# Mutating a minibinder against LptA

The site examined on LptA, a lipopolysaccharide export protein from Pasteurellaceae, posed a mixed chemical problem. It offered a strand edge with backbone groups available for hydrogen bonding, a nonpolar patch, and loops carrying both positive and negative charges. The 68-residue starting minibinder laid a short strand along that edge and set two helices against the neighboring surface. All structures and outcomes below were computed predictions, with no laboratory measurement behind them.

Target sequence: MKLVSNKILFLATMVLASSSAFALKDDVNQPINIVSDNQSLDMEKSVVTFTDNVVITQGSIVIKANKVVITRPAEKSGKKETVEAFGTPVTFHQQLDNGKPVDGKANKVHYDLGNEFLTLTNNAELKQLDSKINGSVITYDVKKQQLKANGNGKSRVTTVLIPSQLQQAKGK

Starting binder: DKIIHFKNGASSEFGAFVAQYLQYRRNGGDPRDRERLREMARSSDPETAEILRKFLRPWSNDFYKLLQ

Folding the sequences together gives this model.
Amino acid sequence: MKLVSNKILFLATMVLASSSAFALKDDVNQPINIVSDNQSLDMEKSVVTFTDNVVITQGSIVIKANKVVITRPAEKSGKKETVEAFGTPVTFHQQLDNGKPVDGKANKVHYDLGNEFLTLTNNAELKQLDSKINGSVITYDVKKQQLKANGNGKSRVTTVLIPSQLQQAKGK
Amino acid sequence: DKIIHFKNGASSEFGAFVAQYLQYRRNGGDPRDRERLREMARSSDPETAEILRKFLRPWSNDFYKLLQ
């Protein structure tokens, strides 16, 4: 009895700590962090380049690439910044609110920061548990948690959508 | 045509500042994000702080002046 009570209290504490840290984290509301071996700023073109061992994080979102290019729009253009990642492959990882991982890869990734919209291009693959989607282009809407994939005419898109695993309740 | 290179390898300060800038842009110019950018620039060594201010200048001359 005493050992069972201690184990239950210990497990409850770990669950609350994990749930508190994870459940209170909304990936889109977390800080974005970028690290790399080499960095440059082109002041005239308003382009930032991160090169070699590039890691971008936002909450549970992790992107790894060989090169990342951030393009800033002209002042007062109304346009949003873009982030492009290049690699062989670029990799993407996210844990959804249900605890299940989403993993992806492609040779190019485009992130629209304003719309929080990911596009995986060229040899794109997205995997969740035993489900795998391959295509020439895969898009993921982070806000809507909506996945779309297109083939290229040479290989079929293998699509297994498990809405409860890919979609998150977002204010219902 | 000036390109600034970071010769001492990865600079976590520049990456963090660029990331915070992208957050500020995504959040539509929230004053809390702006103050965080100002504090990050102010708490950096003088050479790094100047690079961070130069990063902002092509985008927003007004915001660049606020960090001086």

Each variant was compared with the parent sequence, meaning the best design up to that point. All mutations were in the binder, and target residues are labeled as such.

## 1. R25->E

R25->E pushed predicted binding downward. In helix 1, R25 had formed a salt bridge with target E81 and a hydrogen bond to the backbone of target K79. Glutamate lost both, and although its backbone bonded to target K80, it placed a negative charge beside target E81. Repulsion probably contributed to the decline.

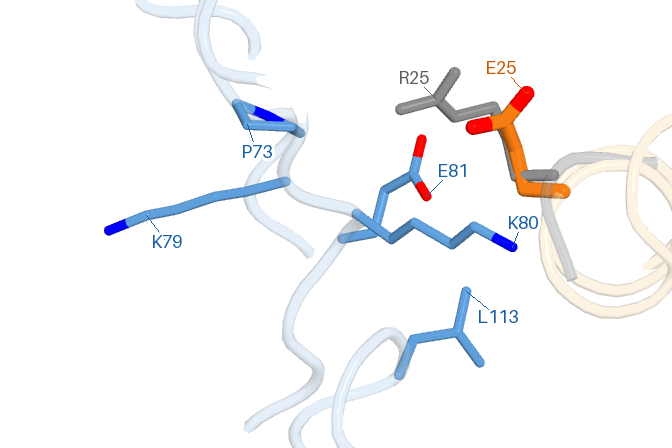
R25->E near target K79, K80 and E81, with the old side chain in gray, the new one in orange and target residues in blue. Dashes in these pictures mark polar contacts in a single prediction; the text counts only contacts that most of the models share.

## 2. F6->M and R25->M

According to the model, F6->M with R25->M likely had no effect on binding. M6, just past the binder's strand, kept the backbone hydrogen bond to target Q39 and added contact with target L41. M25 still lay against target E81, without a salt bridge. Either that bridge was dispensable or gains elsewhere offset its loss.

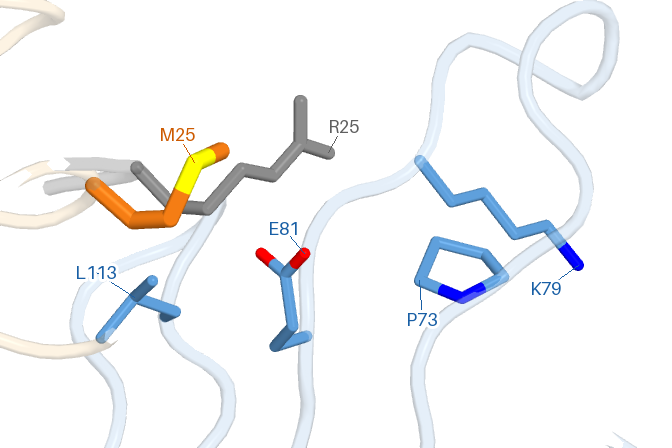
R25->M with target P73, K79, E81 and L113.

## 3. R25->Q and R26->K

After R25->Q and R26->K, the binder was predicted to hold the target more loosely than the parent sequence did. Q25 replaced the salt bridge to target E81 with a neutral hydrogen bond. Its neighbor K26 stayed against target L113 and gained a salt bridge to target E116. The new ion pair did not rescue the variant, and neither mutation could be blamed alone.

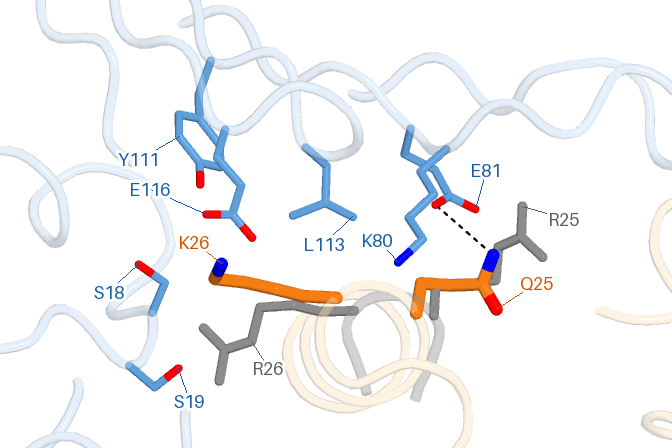
R25->Q and R26->K with target K80, E81, L113 and E116.

## 4. H5->S

When H5->S was modeled, the stability of the complex was essentially unaffected. H5, in the binder's strand, had rested on target S40, whereas the smaller serine only grazed target Q39 and S40. This side chain apparently contributed little.

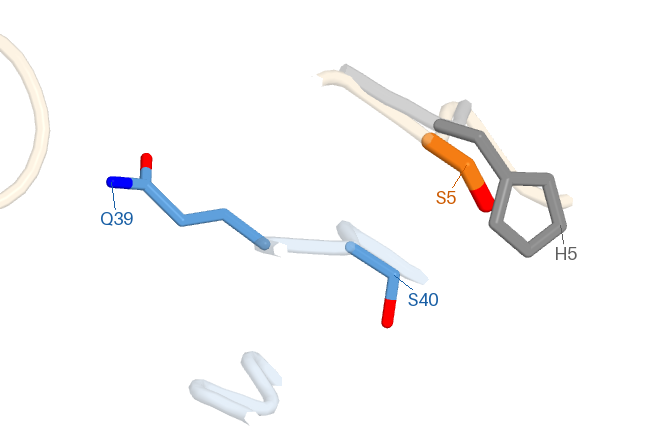
H5->S beside target Q39 and S40.

## 5. A10->H

For A10->H, predicted affinity showed no real departure from the parent sequence. A10, in helix 1, had only brushed target S36 and D37, and histidine made no lasting contact. The position seemed too peripheral to matter.

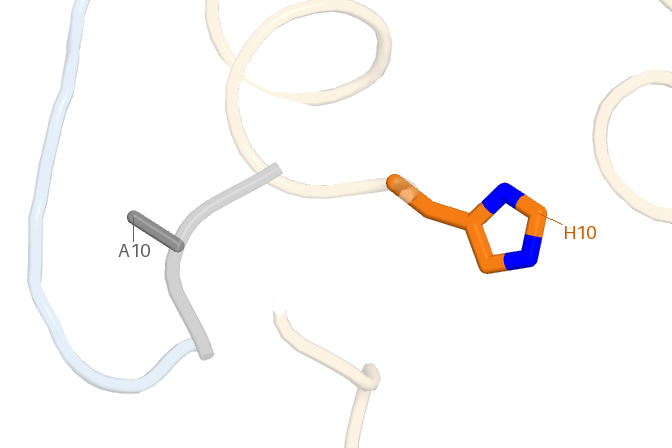
A10->H, with the old binder laid onto the new pose and no target residue close enough to draw.

## 6. R25->H and S60->N

Relative to the parent sequence, R25->H with S60->N gave a far poorer predicted binder. No reliable pose emerged, so the new contacts were unknown. Histidine is shorter than arginine and mostly uncharged, making it an unlikely salt-bridge partner for target E81. Loop residue S60 had only skimmed target E75, but a cost from S60->N could not be excluded.

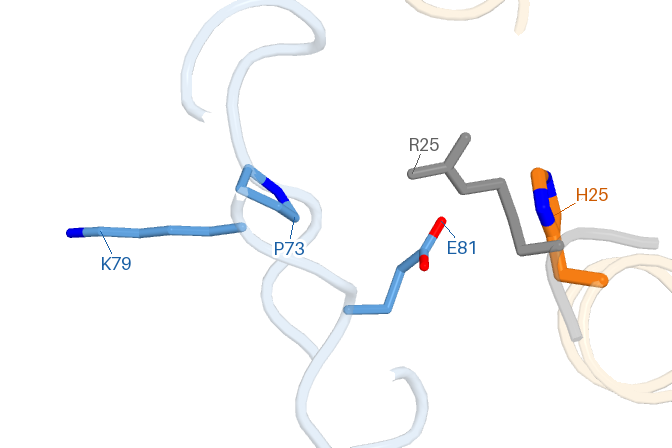
R25->H with target P73, K79 and E81.

## 7. K2->H and F14->D

K2->H with F14->D drove predicted binding sharply downward, and the model could not place the binder with confidence. K2, in the N-terminal loop, had bonded to target M43 through its backbone, which histidine could also do. F14, in helix 1, had covered target Q39, V48 and F50. Putting a charged aspartate on this largely nonpolar patch was the likelier cause, although it was not tested alone.

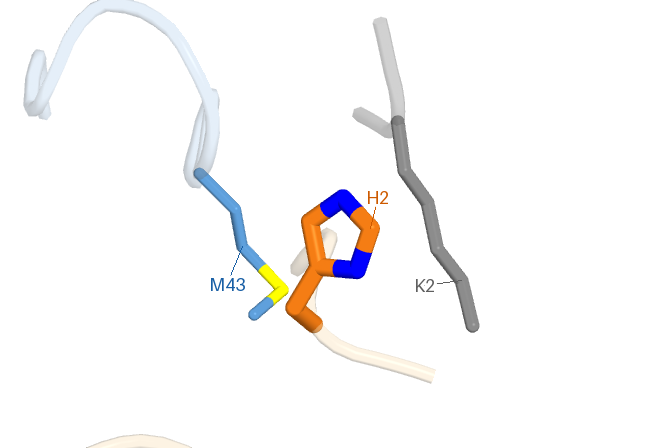
K2->H near target M43, with the variant laid onto the earlier design's pose.

## 8. F6->I and A19->G

According to the model, F6->I with A19->G likely enhanced binding by a large margin, and this variant became the parent sequence. I6 kept the backbone bond and packing with target Q39 but left target S40. In helix 1, A19 had pressed on target I32, N33 and I34, which glycine scarcely reached.

Elsewhere in that helix, L22 gained contact with target V83, and Q23 bonded to the backbone of target V28. Removing the methyl group may have let the helix settle better, but the two mutations were not separated.

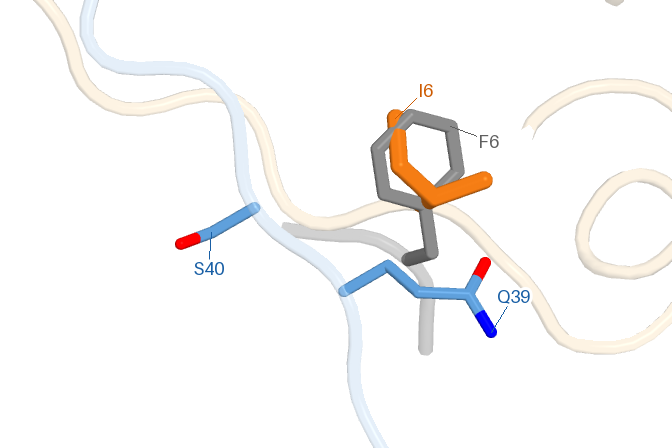
F6->I beside target Q39 and S40.

## 9. D1->E and F55->Y

After D1->E and F55->Y, the binder was expected to grip the target more loosely than the parent sequence did. At the N-terminus, E1 remained a like charge near target E44. In helix 3, F55 had packed against target L41, V48 and R72, with a backbone hydrogen bond to the last, while tyrosine contacted only target M43. Its hydroxyl may have suited the nonpolar site poorly, though D1->E could have shared the cost.

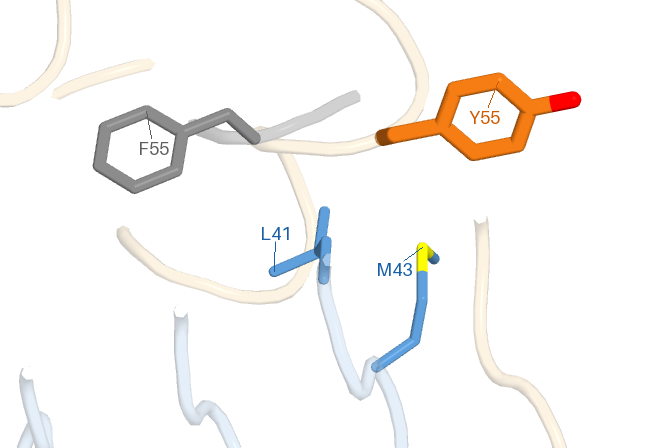
F55->Y with target L41 and M43, the old binder laid onto the new pose.

## 10. V18->L

When V18->L was modeled, the complex was destabilized. V18, in helix 1, had sat on target F50. Leucine also reached target V48 and I70, but binder F14 lost its contact with target Q39. The extra bulk may have disturbed an already close fit, despite touching more of the target.

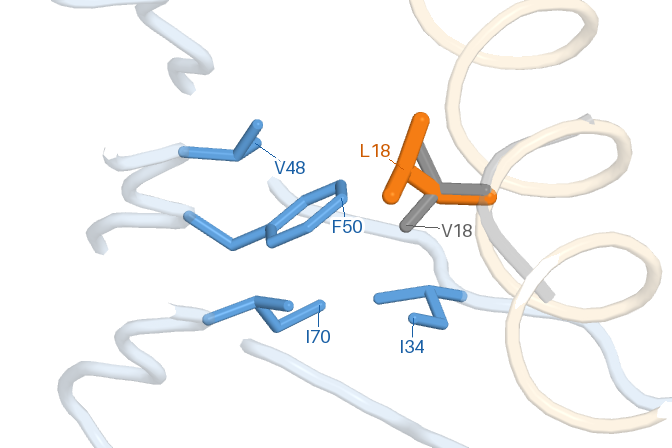
V18->L among target I34, V48, F50 and I70.

## 11. P58->A

For P58->A, predicted affinity improved over the parent sequence, and the mutation was carried forward. Alanine kept proline's contact with target M43 and added a backbone hydrogen bond to target S46. Replacing proline frees an amide NH and relaxes backbone constraints, which may have helped this part of helix 3 fit.

Binder W59 gained contacts with target S46 and V47, and R26 formed a salt bridge with target E116. Meanwhile, binder Y21 lost target E81 and L22 lost target V83.

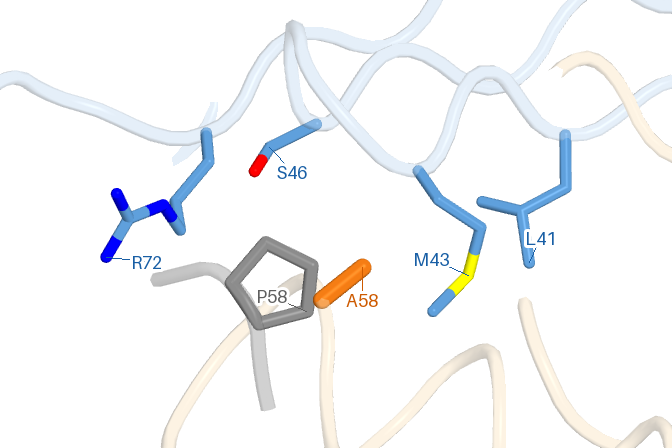
P58->A with target L41, M43, S46 and R72.

## 12. F55->M

Relative to the parent sequence, F55->M gave a poorer predicted binder. Phenylalanine had spanned target L41 and V48, but methionine reached only the first, and binder W59 lost target V47 and I70. Together with the tyrosine variant, this suggested a preference for a broad, rigid and wholly nonpolar side chain.

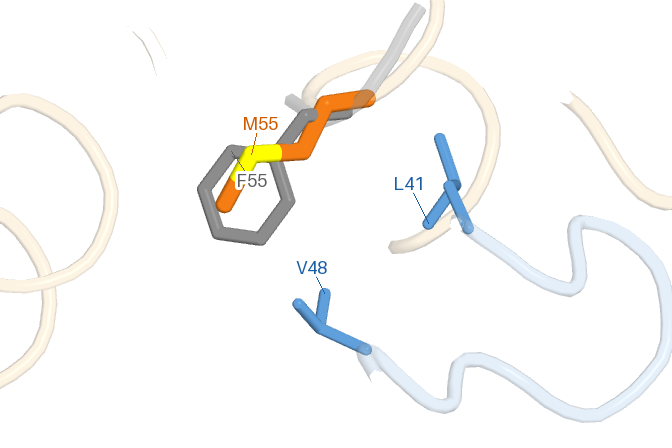
F55->M against target L41 and V48.

## 13. G19->E

G19->E moved predicted binding downward. Where glycine had just grazed target I32, glutamate lay against target I32, N33 and I34 and hydrogen-bonded to the latter two. However, binder F14 lost target F50, and Q23 lost its bonds to the backbone of target V28 and N29. A side chain here probably displaced helix 1, consistent with the earlier gain when glycine was introduced.

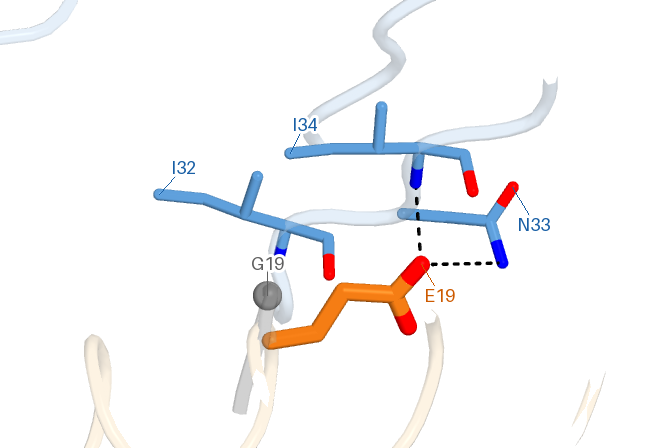
G19->E beside target I32, N33 and I34.

## 14. F14->Y and R26->M

According to the model, F14->Y with R26->M likely diminished binding. Y14 retained the contacts with target Q39, V48 and F50. M26 lay against target I32 and L113 but lacked arginine's salt bridge to target E116 and hydrogen bond to the backbone of target V28. Those losses offered a plausible explanation, although the added hydroxyl at position 14 may also have carried a penalty.

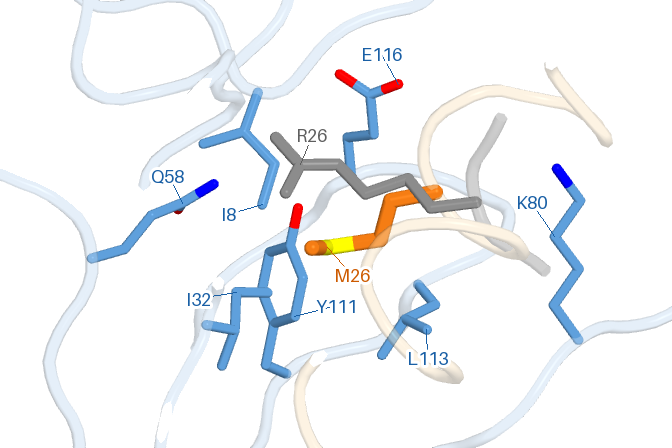
R26->M with target I32, Y111, L113 and E116.

## 15. D1->Q

After D1->Q, the binder was predicted to hold the target about as tightly as the parent sequence did. Glutamine removed the like charge near target E44 and made only glancing contact with it. Repulsion at this chain end was apparently minor, perhaps because water screened it.

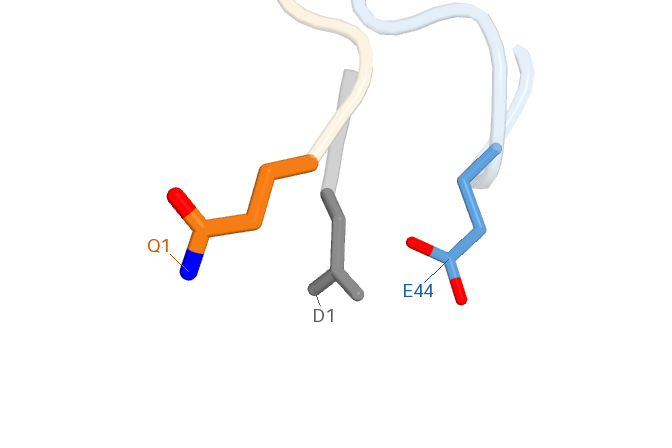
D1->Q near target E44.

## 16. H5->R and Q23->R

When H5->R and Q23->R were modeled together, the complex was about as stable as before. R5, like histidine, hardly engaged target Q39 and S40. R23 kept the hydrogen bond to the backbone of target N29 and traded those to target V28 and Q58 for packing on target Q30. The exchange appeared roughly even.

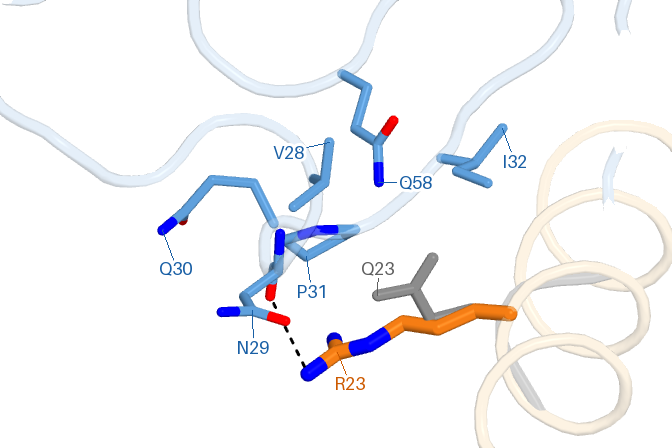
Q23->R with target V28, N29, Q30 and Q58.

## 17. W59->M

For W59->M, predicted affinity improved over the parent sequence, and the mutation was kept. In helix 3, methionine preserved tryptophan's packing on target S46, V48, I70, T71 and R72 but gave up target V47 and E81. Binder Y21 regained its hydrogen bond and packing with target E81, and L22 returned to target V83. The slimmer, flexible side chain may have made room for these helix 1 contacts.

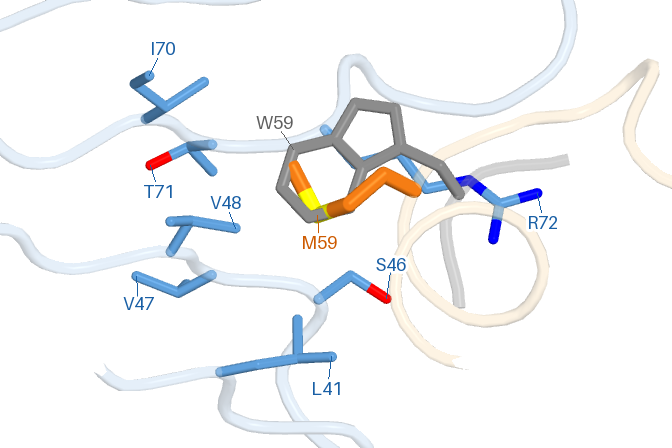
W59->M with target S46, V48, I70, T71 and R72.

## The final design

The best design carried F6->I, A19->G, P58->A and W59->M. Its interface was modeled with confidence, and it was predicted to bind far better than the starting binder.

Final binder: DKIIHIKNGASSEFGAFVGQYLQYRRNGGDPRDRERLREMARSSDPETAEILRKFLRAMSNDFYKLLQ

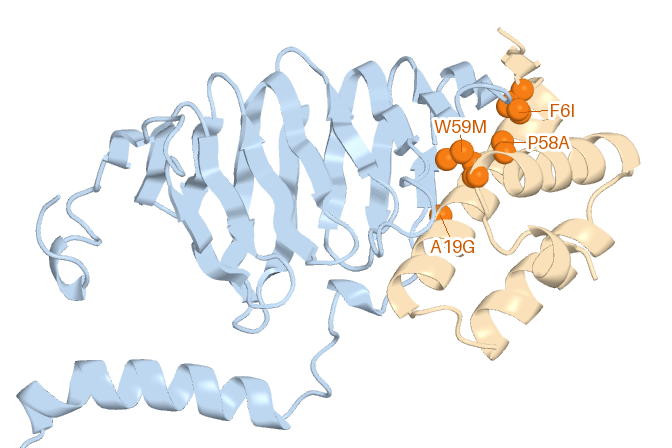
The whole final complex, with the target in pale blue, the binder in pale orange and side chains that differ from the start as orange spheres.

## What the predictions favored

The favored binder paired its backbone at K2, I4 and I6 with target M43, L41 and Q39, and covered the nonpolar patch at target L41, V48, F50 and I70 with F14, V18, L22, F55 and M59. The predictions preferred compact valine at position 18, phenylalanine at 55, a non-proline residue such as alanine at 58, and methionine over tryptophan at 59. Glycine at 19 and isoleucine at 6 were favored as a pair.

At the rim, arginines at binder positions 25 and 26 complemented target E81 and E116, although methionine at 25 was tolerated alongside F6->M. Positions 1, 5, 10 and 23 accepted some changes with little predicted effect.

The predictions argued against negative charge at 25, added bulk at 18 or 19 and, less certainly, polar groups at 14 or 55. Extra contacts at one position were a poor guide when neighboring residues lost theirs.